The target was a pyridoxamine 5'-phosphate oxidase family protein from Actinophytocola sp.

Target sequence (residues cited without a prefix): MTETQPRRLGPEERAEALRLLGSVPYGRIVFTERALPAISPVSHIVDRGDVIVRVYAESAVLRAIGQIVAYEADHVDENATVDWSVVVIGVAEKEERAEEIARYDPLLTPALAPGTTHLIRIRPEVVTAQLSTTR

Starting antibody Fv (heavy chain H: and light chain L:, each numbered sequentially): VH: EVQLVESGGGLVQPDGSLRLSCAVSGYTFFLYYPSNWIRQTPGKGLEWVASVYYDGDTNYNPSVKGRITISRDGSKNTFYLQMNSLRAEDTAVYYCAKPPPGSGGGGLAVWGQGTLVTVSS VL: DIQLTQSPSSLSASVGDRVTITCRASKSVDSFLFKYLNWYQQKPGRAPKLLIYAASKLQSGVPSRFSGSGSGTHFTLTISSLQPEDFATYYCQQSRILPWTFGQGTKVEIK

Folding the sequences together gives this model.
């Protein structure tokens, strides 16, 4: 019987949750913009435990750089029931190392439109997970 | 919808080599999910052989480690199984298989049709 | 390694029968998130078809007469009313700890 209480995860549980996060191509980054909460859907990958997202140079998501952010992804089954939800909390950092950019560029969902893009790395400090109740 | 197609099976002599391919179609960026090779023999049933993850990490069944290499082609949605030093016990139908996006639990919802590898002396 | 043992190895049944197949694991396949036990149906010359994942969740497109239950080391697959297309071999599989392993299979034959 699973409980819906949020809880901090130990190393093995954290790895399992991050594998789930990496098993879907999209999530939501939650950050502060002009003193208000902002939420943006973005494409991501999970690599070596970190969340990597691509954003356009004109995106408001770039204002998240330097903040503590939340990143959430989930899966909804065929019955419209949320199967799981994973939240990562950490500092959003701009990825500027050329070798890391070259590593991630082919792995991420292609940019939706032409234009300069940037990569944001979120190193998880807190990982929480929530399961739907199985009946 | 995701489809998997194996190719490269055939007859090979003991101690020979063979490369199997698995082409992935229908969902261009399902590379986030591990790709697996599963083999089946009438006597030994189903056996997991190897997995490759999106980031290139690999895992092998100890029974094949050192002789078999799984890899992926980053510019194509294709995964490979390089099999070396083949033995009679490697004779099997080889399937590639993947779990669906996000479903958890590791159930392999998508399978190819299988390709037969026969190692005969 | 986690060994999976299915029971029975084979059975004969008639259309309309209720069929129960068990799978015992040598170690628990549960985590805090999922029960990593899956069930597959396979017909001769065909790839396995996923029926049940996470012990009890019905795969899309699979008829509701199939159900799964269990936890830890003991799991069952039930077919509530056997249909002609259900005569096949059934496998359990664990995906908790590498190497992933399969049960030896249970052949369901027409009586």
């Amino acid at each position: 019987m699973t409980e819906t209480q949020p809880r901090r995860l130990g190393p093995e549980e954290r790895a399992e949750a991050l594998r789930l996060l990496g098993s879907v191509p999209y999530g939501r980054i939650v950050f502060t913009e002009r003193a208000l909460p902002a939420i943006s859907p973005v494409s991501h990958i999970v690599d070596r435990g970190d969340v990597i997202v691509r954003v356009y140079a004109e995106s408001a998501v770039l204002r998240a750089i330097g903040q503590i952010v939340a990143y959430e992804a989930d899966h909804v089954d065929e019955n419209a029931t949320v199967d799981w939800s994973v939240v990562v909390i950490g500092v959003a950092e701009k990825e500027e190392r050329a070798e890391e950019i070259a590593r991630y560029d082919p792995l991420l969902t292609p940019a939706l439109a032409p234009g300069t893009t940037h990569l944001i790395r979120i190193r998880p400090e807190v990982v929480t997970a929530q399961l739907s109740t199985t009946r | 919808e995701v489809q998997l197609v194996e190719s490269g099976g055939g007859l090979v002599q003991p101690d020979g080599s063979l490369r199997l391919s698995c082409a992935v179609s229908g969902y261009t960026f399902f590379l986030y999910y591990p790709s697996n090779w599963i083999r089946q023999t009438p006597g030994k049933g189903l056996e997991w052989v190897a997995s490759v993850y999106y980031d290139g990490d690999t895992n092998y069944n100890p029974s094949v480690k050192g002789r078999i290499t799984i890899s992926r082609d980053g510019s194509k949605n294709t995964f490979y199984l390089q099999m070396n030093s083949l033995r009679a016990e490697d004779t099997a139908v080889y399937y590639c298989a993947k779990p669906p996006p996000g479903s958890g639990g590791g159930g392999l919802a998508v399978w190819g049709q299988g390709t037969l590898v026969t190692v005969s002396s | 390694d986690i060994q999976l043992t299915q029971s029975p190895s084979s059975l004969s049944a008639s259309v309309g029968d209720r069929v129960t197949i068990t799978c015992r694991a040598s170690k628990s396949v549960d985590s805090f998130l999922f029960k990593y036990l899956n069930w597959y149906q396979q017909k001769p010359g065909r790839a396995p078809k996923l029926l049940i994942y996470a012990a009890s969740k019905l795969q899309s497109g699979v008829p509701s007469r199939f159900s799964g239950s269990g936890s830890g080391t003991h799991f069952t697959l039930t077919i509530s009313s056997l249909q002609p297309e259900d005569f096949a071999t059934y496998y359990c599989q664990q995906s908790r700890i590498l190497p992933w392993t399969f049960g030896q299979g249970t052949k369901v034959e027409i009586k």

All structures and mutational effects described here were inferred from structure prediction rather than measured.

## Variant 1

H:Y54R/H:G104R/L:F34I was applied to the starting design, in which H:Tyr54 packed against Ile45, H:Gly104 grazed Leu20 and L:Phe34 rested on the same leucine. Predicted affinity rose, and the variant became the incumbent, the design on which further mutations were made.

In a shifted pose, H:Arg54 contacted Leu107 and hydrogen-bonded to its backbone, while L:Ile34 lay against Glu16 and Leu20. H:Arg104 formed a salt bridge with Asp83, packed against Leu131 and bonded to the Ser132 backbone. These polar contacts plausibly helped, although the three contributions could not be separated.

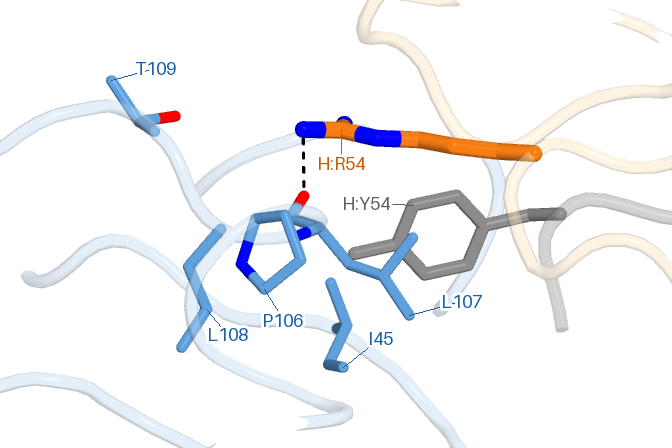
H:Y54R near Ile45 and Pro106 to Thr109, with the old side chain in gray, the new one in orange and target residues in blue. Throughout, dashed lines are the polar contacts of just the one model drawn; a bond that most other predictions lack is treated as absent in the text.

## Variant 2

H:F29Y/H:L31Y/L:S31G/L:F32A altered both CDR1 loops. H:Phe29 had no stable contact and H:Leu31 only brushed Pro25, whereas L:Ser31 hydrogen-bonded to Glu16 and L:Phe32 lay against Glu12 and Glu13. The mutations were predicted to stabilize the complex and were all retained.

H:Tyr29 reached Thr109, and H:Tyr31 found no steady partner. L:Gly31 lost the serine's hydrogen bond, but L:Ala32 kept the packing and bonded to Glu16 through its backbone. Smaller residues may have let CDR-L1 settle against this acidic helix.

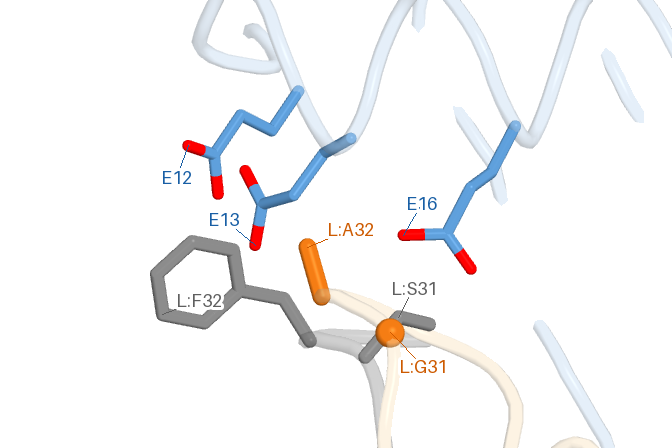
L:F32A/L:S31G beside Glu12, Glu13 and Glu16.

## Variant 3

In H:Y32F/L:G31Y/L:L33R/L:K57D, the first two mutations replaced residues with marginal contacts. L:Leu33, however, packed against Glu13, Glu16 and Leu131, and L:Lys57 paired with Asp83 while contacting Thr134 and Arg135. Predicted affinity fell sharply, and the incumbent was kept.

No reliable pose emerged. Placing aspartate opposite Asp83 could have turned attraction into repulsion, and the larger CDR-L1 residues may have crowded the helix.

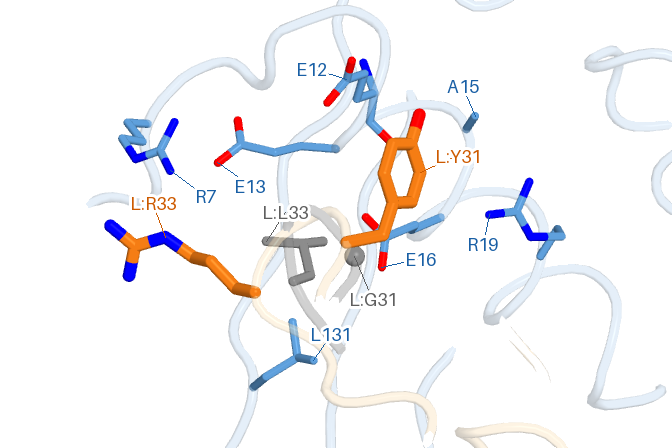
L:L33R/L:G31Y superimposed on the incumbent's pose, near Glu12, Glu13, Glu16, Arg19 and Leu131.

## Variant 4

H:R54Y/H:R104G/L:I34F restored three starting residues. H:Arg54 had bonded to the backbones of Gly22, His44 and Leu107, H:Arg104 had engaged Asp83, Leu131 and Ser132, and L:Ile34 had covered Leu20. The reversion was predicted to destabilize the complex strongly and was discarded.

H:Tyr54 bonded to the Val46 backbone and L:Phe34 reached both Leu20 and Leu131, but H:Gly104 merely skimmed Leu20. Aromatic packing apparently did not compensate for the lost arginine contacts.

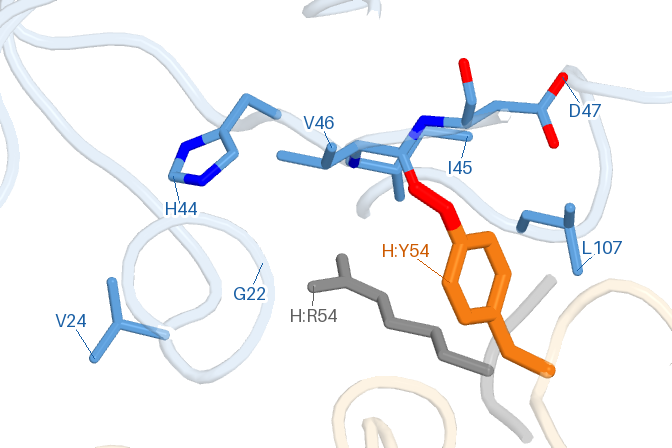
H:R54Y among Gly22, His44, Ile45, Val46 and Leu107.

## Variant 5

H:Y33M/H:R54K/L:Y36H replaced the backbone-binding H:Arg54 and two tyrosines: H:Tyr33, which lay across Ser23 to Pro25, and L:Tyr36, which bonded to Glu16. Predicted affinity was essentially unchanged, so the incumbent stood.

H:Met33 made little contact, H:Lys54 kept only the Leu107 bond and L:His36 preserved the bond to Glu16. H:Asp55 gained packing against Leu107. Either this offset the losses, or the lost contacts had contributed little.

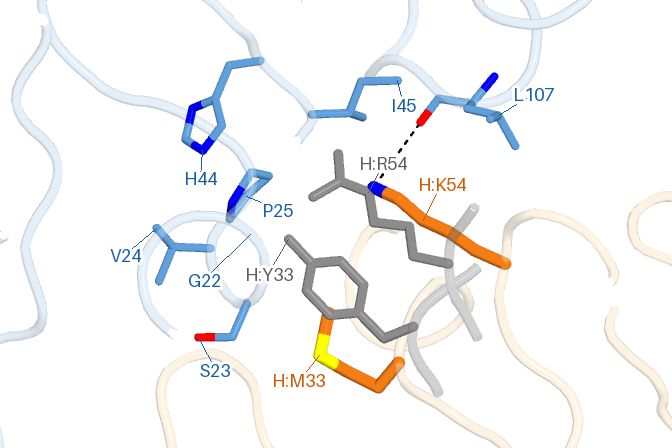
H:R54K/H:Y33M with Gly22 to Pro25, His44, Ile45 and Leu107.

## Variant 6

Of the residues changed by H:Y29D/H:P101N/H:S103D/L:S56N, only H:Tyr29 was well engaged, against Thr109. H:Pro101 and H:Ser103 lightly touched the region around Ser23, and L:Ser56 brushed Arg135. Predicted affinity decreased, and the variant was set aside.

H:Asp29 lost Thr109 and both asparagines remained peripheral, yet H:Asp103 gained a salt bridge with Arg19 and H:Tyr32 a hydrogen bond to Thr109. The contacts did not clearly explain the decrease.

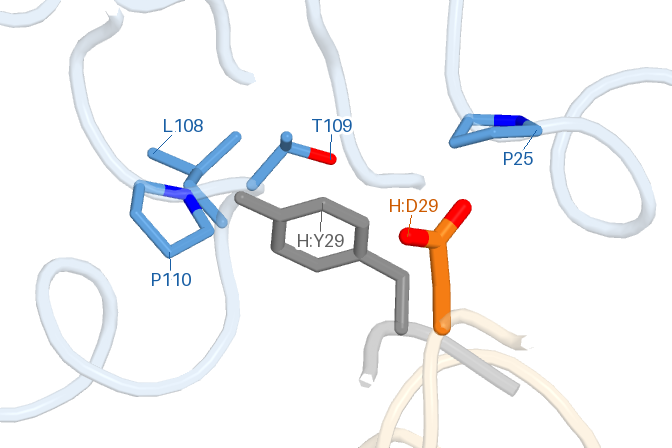
H:Y29D near Pro25, Leu108, Thr109 and Pro110.

## Variant 7

L:G31D/L:A32H/L:K57N was confined to the light chain, where L:Gly31 and L:Ala32 faced the acidic helix and L:Lys57 paired with Asp83. A large fall in predicted affinity left the incumbent in place.

The complex could not be modelled with confidence. Adding a carboxylate near Glu16 while removing the partner of Asp83 probably worsened charge complementarity.

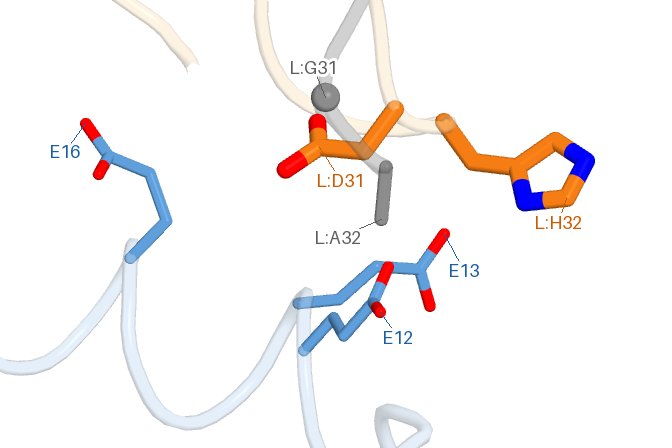
L:A32H/L:G31D with Glu12, Glu13 and Glu16.

## Variant 8

H:R54L/H:G102A/H:R104M exchanged the arginines that bonded to Leu107 and Asp83 for hydrophobic residues. It also added a methyl group to H:Gly102, whose backbone bonded to Ser23 and Trp84. The combination was predicted to destabilize the complex and was not adopted.

H:Ala102 kept bonds to both partners and touched His75, while H:Leu54 scarcely reached Leu107. H:Met104 packed against Leu20, Asp83, Trp84 and Leu131, suggesting that nonpolar contact was an incomplete substitute for the lost polar interactions.

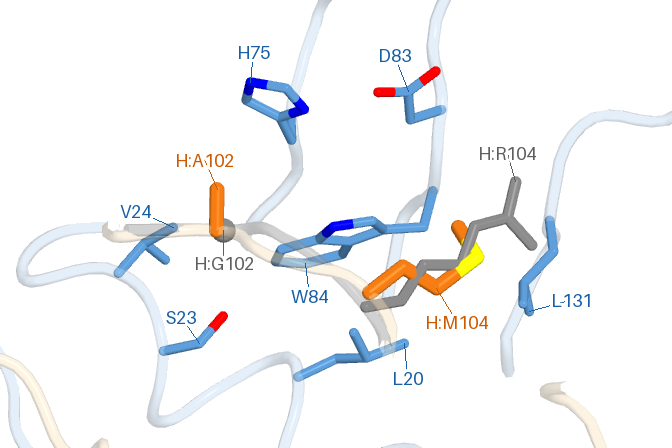
H:R104M/H:G102A among Leu20, Ser23, His75, Asp83, Trp84 and Leu131.

## Variant 9

H:P101Y/H:G102H/L:A32K enlarged three residues. H:Pro101 had sat loosely by Ser23 and His75, H:Gly102 had bonded to Ser23 and Trp84, and L:Ala32 had met the acidic helix. Predicted affinity fell, and the incumbent remained.

H:Tyr101 packed against Val24 and Pro25, and L:Lys32 kept the alanine's contacts without gaining a salt bridge. H:His102 contacted His75 but lost the backbone hydrogen bonds, perhaps because the added bulk displaced the CDR-H3 tip.

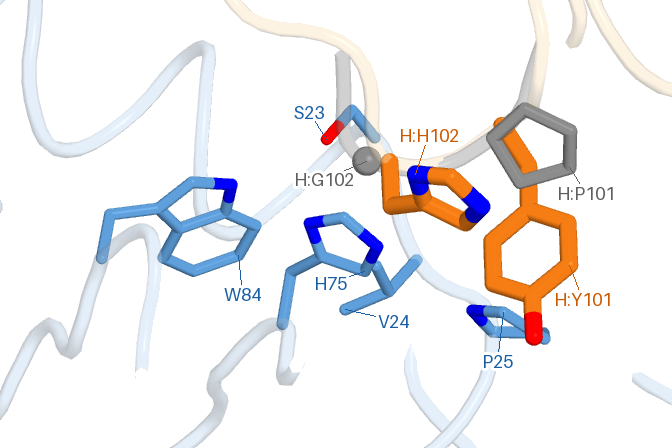
H:G102H/H:P101Y beside Ser23, Val24, Pro25, His75 and Trp84.

## Variant 10

H:R54Y/H:P101I/H:R104G/L:G31S replaced the arginines facing Leu107 and Asp83, together with the lightly engaged H:Pro101 and L:Gly31. Predicted affinity decreased steeply, and none of the mutations was kept.

H:Tyr54 bonded to Val46, H:Ile101 packed against Val24 and L:Ser31 regained its bond to Glu16. However, the Asp83 salt bridge from CDR-H3 disappeared, as did the backbone bonds from L:Ala32 and L:Ile34 to Glu16. Losses at two separate patches probably outweighed the gains.

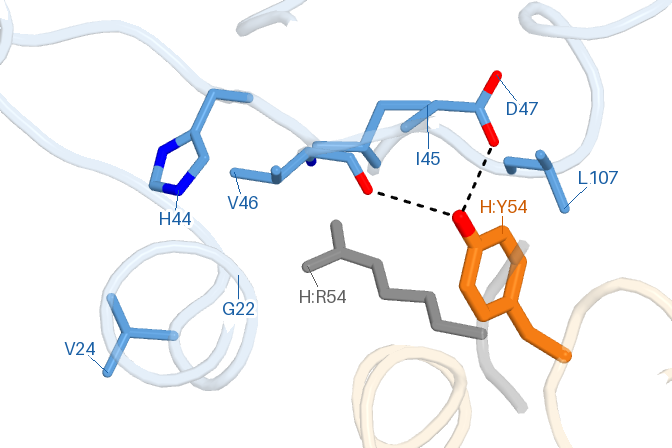
H:R54Y with Gly22, Val24, His44 to Asp47 and Leu107.

## Variant 11

Before H:Y29F/H:Y32N/H:R54N, H:Tyr29 rested on Thr109, H:Tyr32 grazed Pro106 and Leu107, and H:Arg54 bonded to the target backbone. Predicted affinity increased, making this variant the incumbent.

H:Phe29 and H:Asn54 made little or no contact, but H:Asn32 packed against Gly22 and formed a backbone-to-backbone hydrogen bond with it. H:Asp55 now lay against Leu107, clear of the like-charged Asp47, and L:Ser60 packed against Glu78. Closer backbone pairing and reduced repulsion were plausible causes, and H:Arg54 was evidently dispensable in this setting.

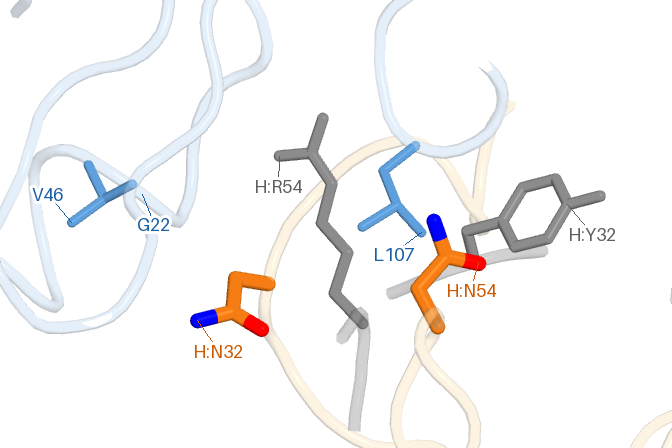
H:Y32N/H:R54N near Gly22, Val46 and Leu107, with the previous binder superimposed on the new pose.

## Variant 12

H:F29Y/H:R104G/L:S60D changed the unengaged H:Phe29, the Asp83 partner H:Arg104, and L:Ser60, which hydrogen-bonded to Glu78. These mutations were predicted to destabilize the complex and were dropped.

H:Tyr29 made no steady contact, and H:Gly104 gave up Asp83, Leu131 and Ser132. L:Asp60 bonded to the Glu78 backbone but brought like charges together, while L:Lys57 lost Thr134. Either the missing arginine or the added repulsion could have been responsible.

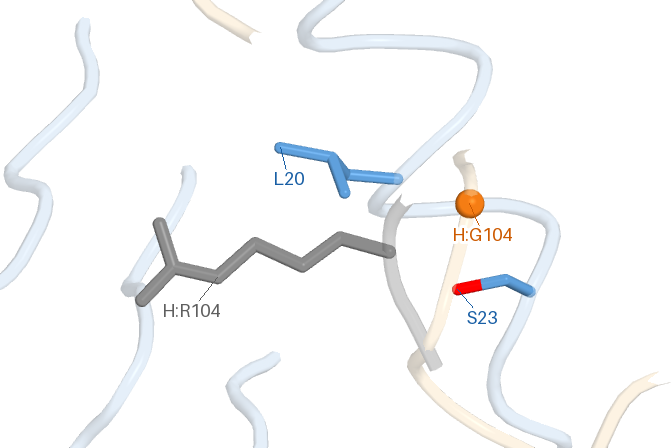
H:R104G near Leu20 and Ser23, with the incumbent superimposed on the variant's pose.

## Variant 13

H:Y33T/H:G102F/L:L33H affected two partners of Ser23, H:Tyr33 and H:Gly102, as well as L:Leu33, which nestled among Glu13, Glu16, Ala17 and Leu131. Predicted affinity fell greatly, and the incumbent was retained.

The pose was too uncertain to assign contacts. Phenylalanine may have obstructed the approach of CDR-H3, and histidine may have suited the leucine's partly nonpolar site poorly.

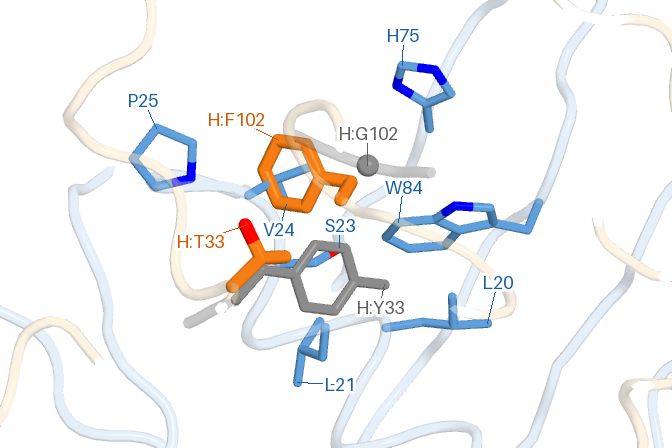
H:G102F/H:Y33T overlaid on the incumbent's pose, near Leu20, Ser23, Val24, His75 and Trp84.

## Variant 14

H:F29Y/H:G105T/L:S60D altered two residues without stable contacts and, again, the Glu78 partner L:Ser60. There was no appreciable change in predicted affinity, and the incumbent stayed.

H:Tyr29 touched Pro25, H:Thr105 remained free and L:Asp60 sat near Asp77 and Glu78. Because variant 12 shared two of these mutations, the comparison implicated H:R104G in that earlier loss, although new hydrogen bonds from H:Tyr33 and H:Arg104 to Arg19 may have masked a penalty here.

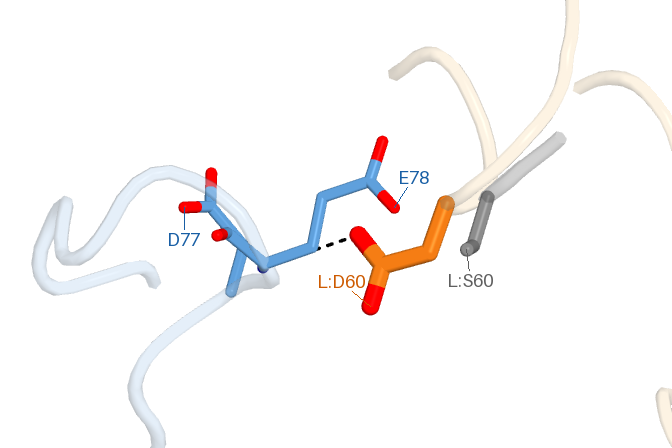
L:S60D beside Asp77 and Glu78.

## Variant 15

L:G31I/L:A32V/L:Y53R placed branched side chains where L:Gly31 and L:Ala32 met the acidic helix, and replaced the framework residue L:Tyr53, which brushed Asp83. The set was predicted to destabilize the complex severely and was rejected.

No dependable pose was obtained. Branching close to the backbone might have disturbed the fit of CDR-L1 around Glu16, though an effect of L:Arg53 could not be excluded.

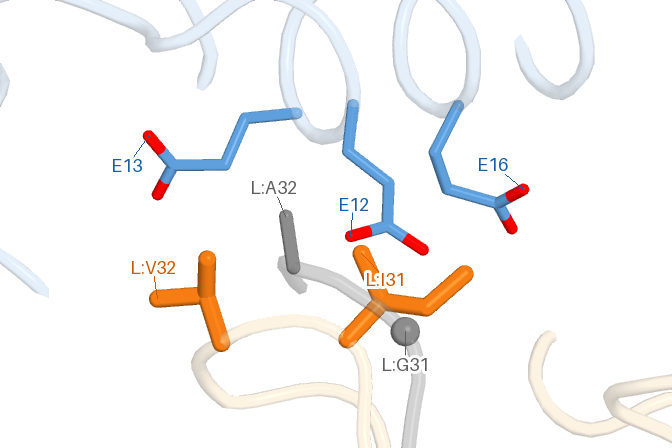
L:A32V/L:G31I with Glu12, Glu13 and Glu16.

## Variant 16

H:G102A/H:S103N/L:Y36R modified H:Gly102, bonded to Ser23 and Trp84; H:Ser103, barely in reach of Leu20; and L:Tyr36, which packed against and bonded to Glu16. Predicted affinity decreased markedly, so the incumbent was unchanged.

H:Ala102 kept its backbone bonds and H:Asn103 stayed peripheral. L:Arg36 formed a salt bridge with Glu16 but lay close to Arg19, and light-chain packing against Thr134 and Glu78 was lost. Repulsion and poorer packing may have outweighed the new ion pair.

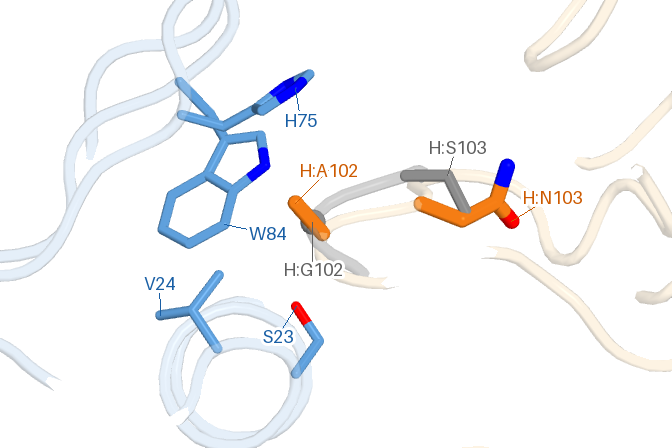
H:G102A/H:S103N near Ser23, Val24, His75 and Trp84.

## Variant 17

H:D55V/H:G102M/L:K57F/L:S60H replaced residues that contacted, respectively, Leu107, Ser23 and Trp84, Asp83 and Thr134, and Glu78. Predicted affinity fell far below that of the incumbent, which was kept.

H:Val55 packed against Asp47 and Leu107, and H:Met102 against Val24 and His75, though without the Trp84 bond. L:Phe57 lost the salt bridge and L:His60 disengaged. Added hydrophobic contact again seemed unable to replace polar interactions.

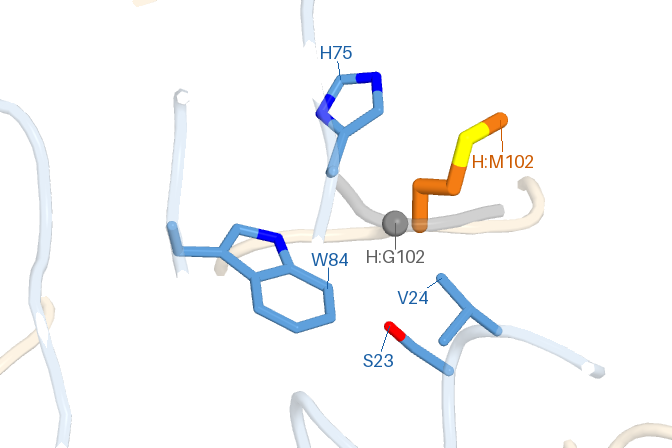
H:G102M among Ser23, Val24, His75 and Trp84.

## The resulting design and the target's preferences

Variant 11 was the best design overall, with a predicted affinity far above that of the start and a confidently modelled interface. Its net mutations were H:L31Y/H:Y32N/H:Y54N/H:G104R/L:S31G/L:F32A/L:F34I.

Final sequence: VH: EVQLVESGGGLVQPDGSLRLSCAVSGYTFFYNYPSNWIRQTPGKGLEWVASVYNDGDTNYNPSVKGRITISRDGSKNTFYLQMNSLRAEDTAVYYCAKPPPGSRGGGLAVWGQGTLVTVSS VL: DIQLTQSPSSLSASVGDRVTITCRASKSVDGALIKYLNWYQQKPGRAPKLLIYAASKLQSGVPSRFSGSGSGTHFTLTISSLQPEDFATYYCQQSRILPWTFGQGTKVEIK

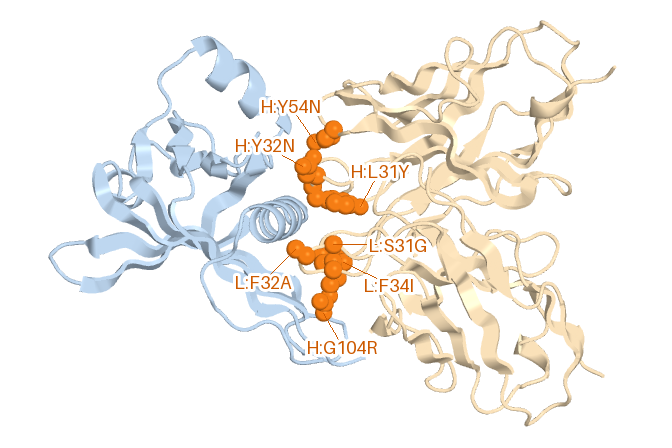
The final complex, with the target in pale blue, the binder in pale orange and side chains that differ from the start as orange spheres.

Since mutations were always made in groups, preferences at single positions remained inferences. The predictions most consistently favored long, positively charged side chains around Asp83, supplied by H:Arg104 and L:Lys57. Along the acidic helix they favored small residues at L:31 and L:32, aliphatic packing by L:Leu33 and L:Ile34, and a neutral hydrogen-bond donor at L:36 for Glu16, while the unvaried L:Arg96 paired with Glu12. At Gly22 and Ser23 they favored close backbone pairing through H:Asn32 and H:Gly102. Positions H:29, H:54 and H:105 appeared more tolerant.

The predictions disfavored every variant that replaced H:Gly102, H:Arg104, L:Leu33 or L:Lys57, or that enlarged L:Gly31 or L:Ala32. They also argued against placing a positive charge beside Arg19, and against trading the salt bridges to Asp83 for hydrophobic bulk.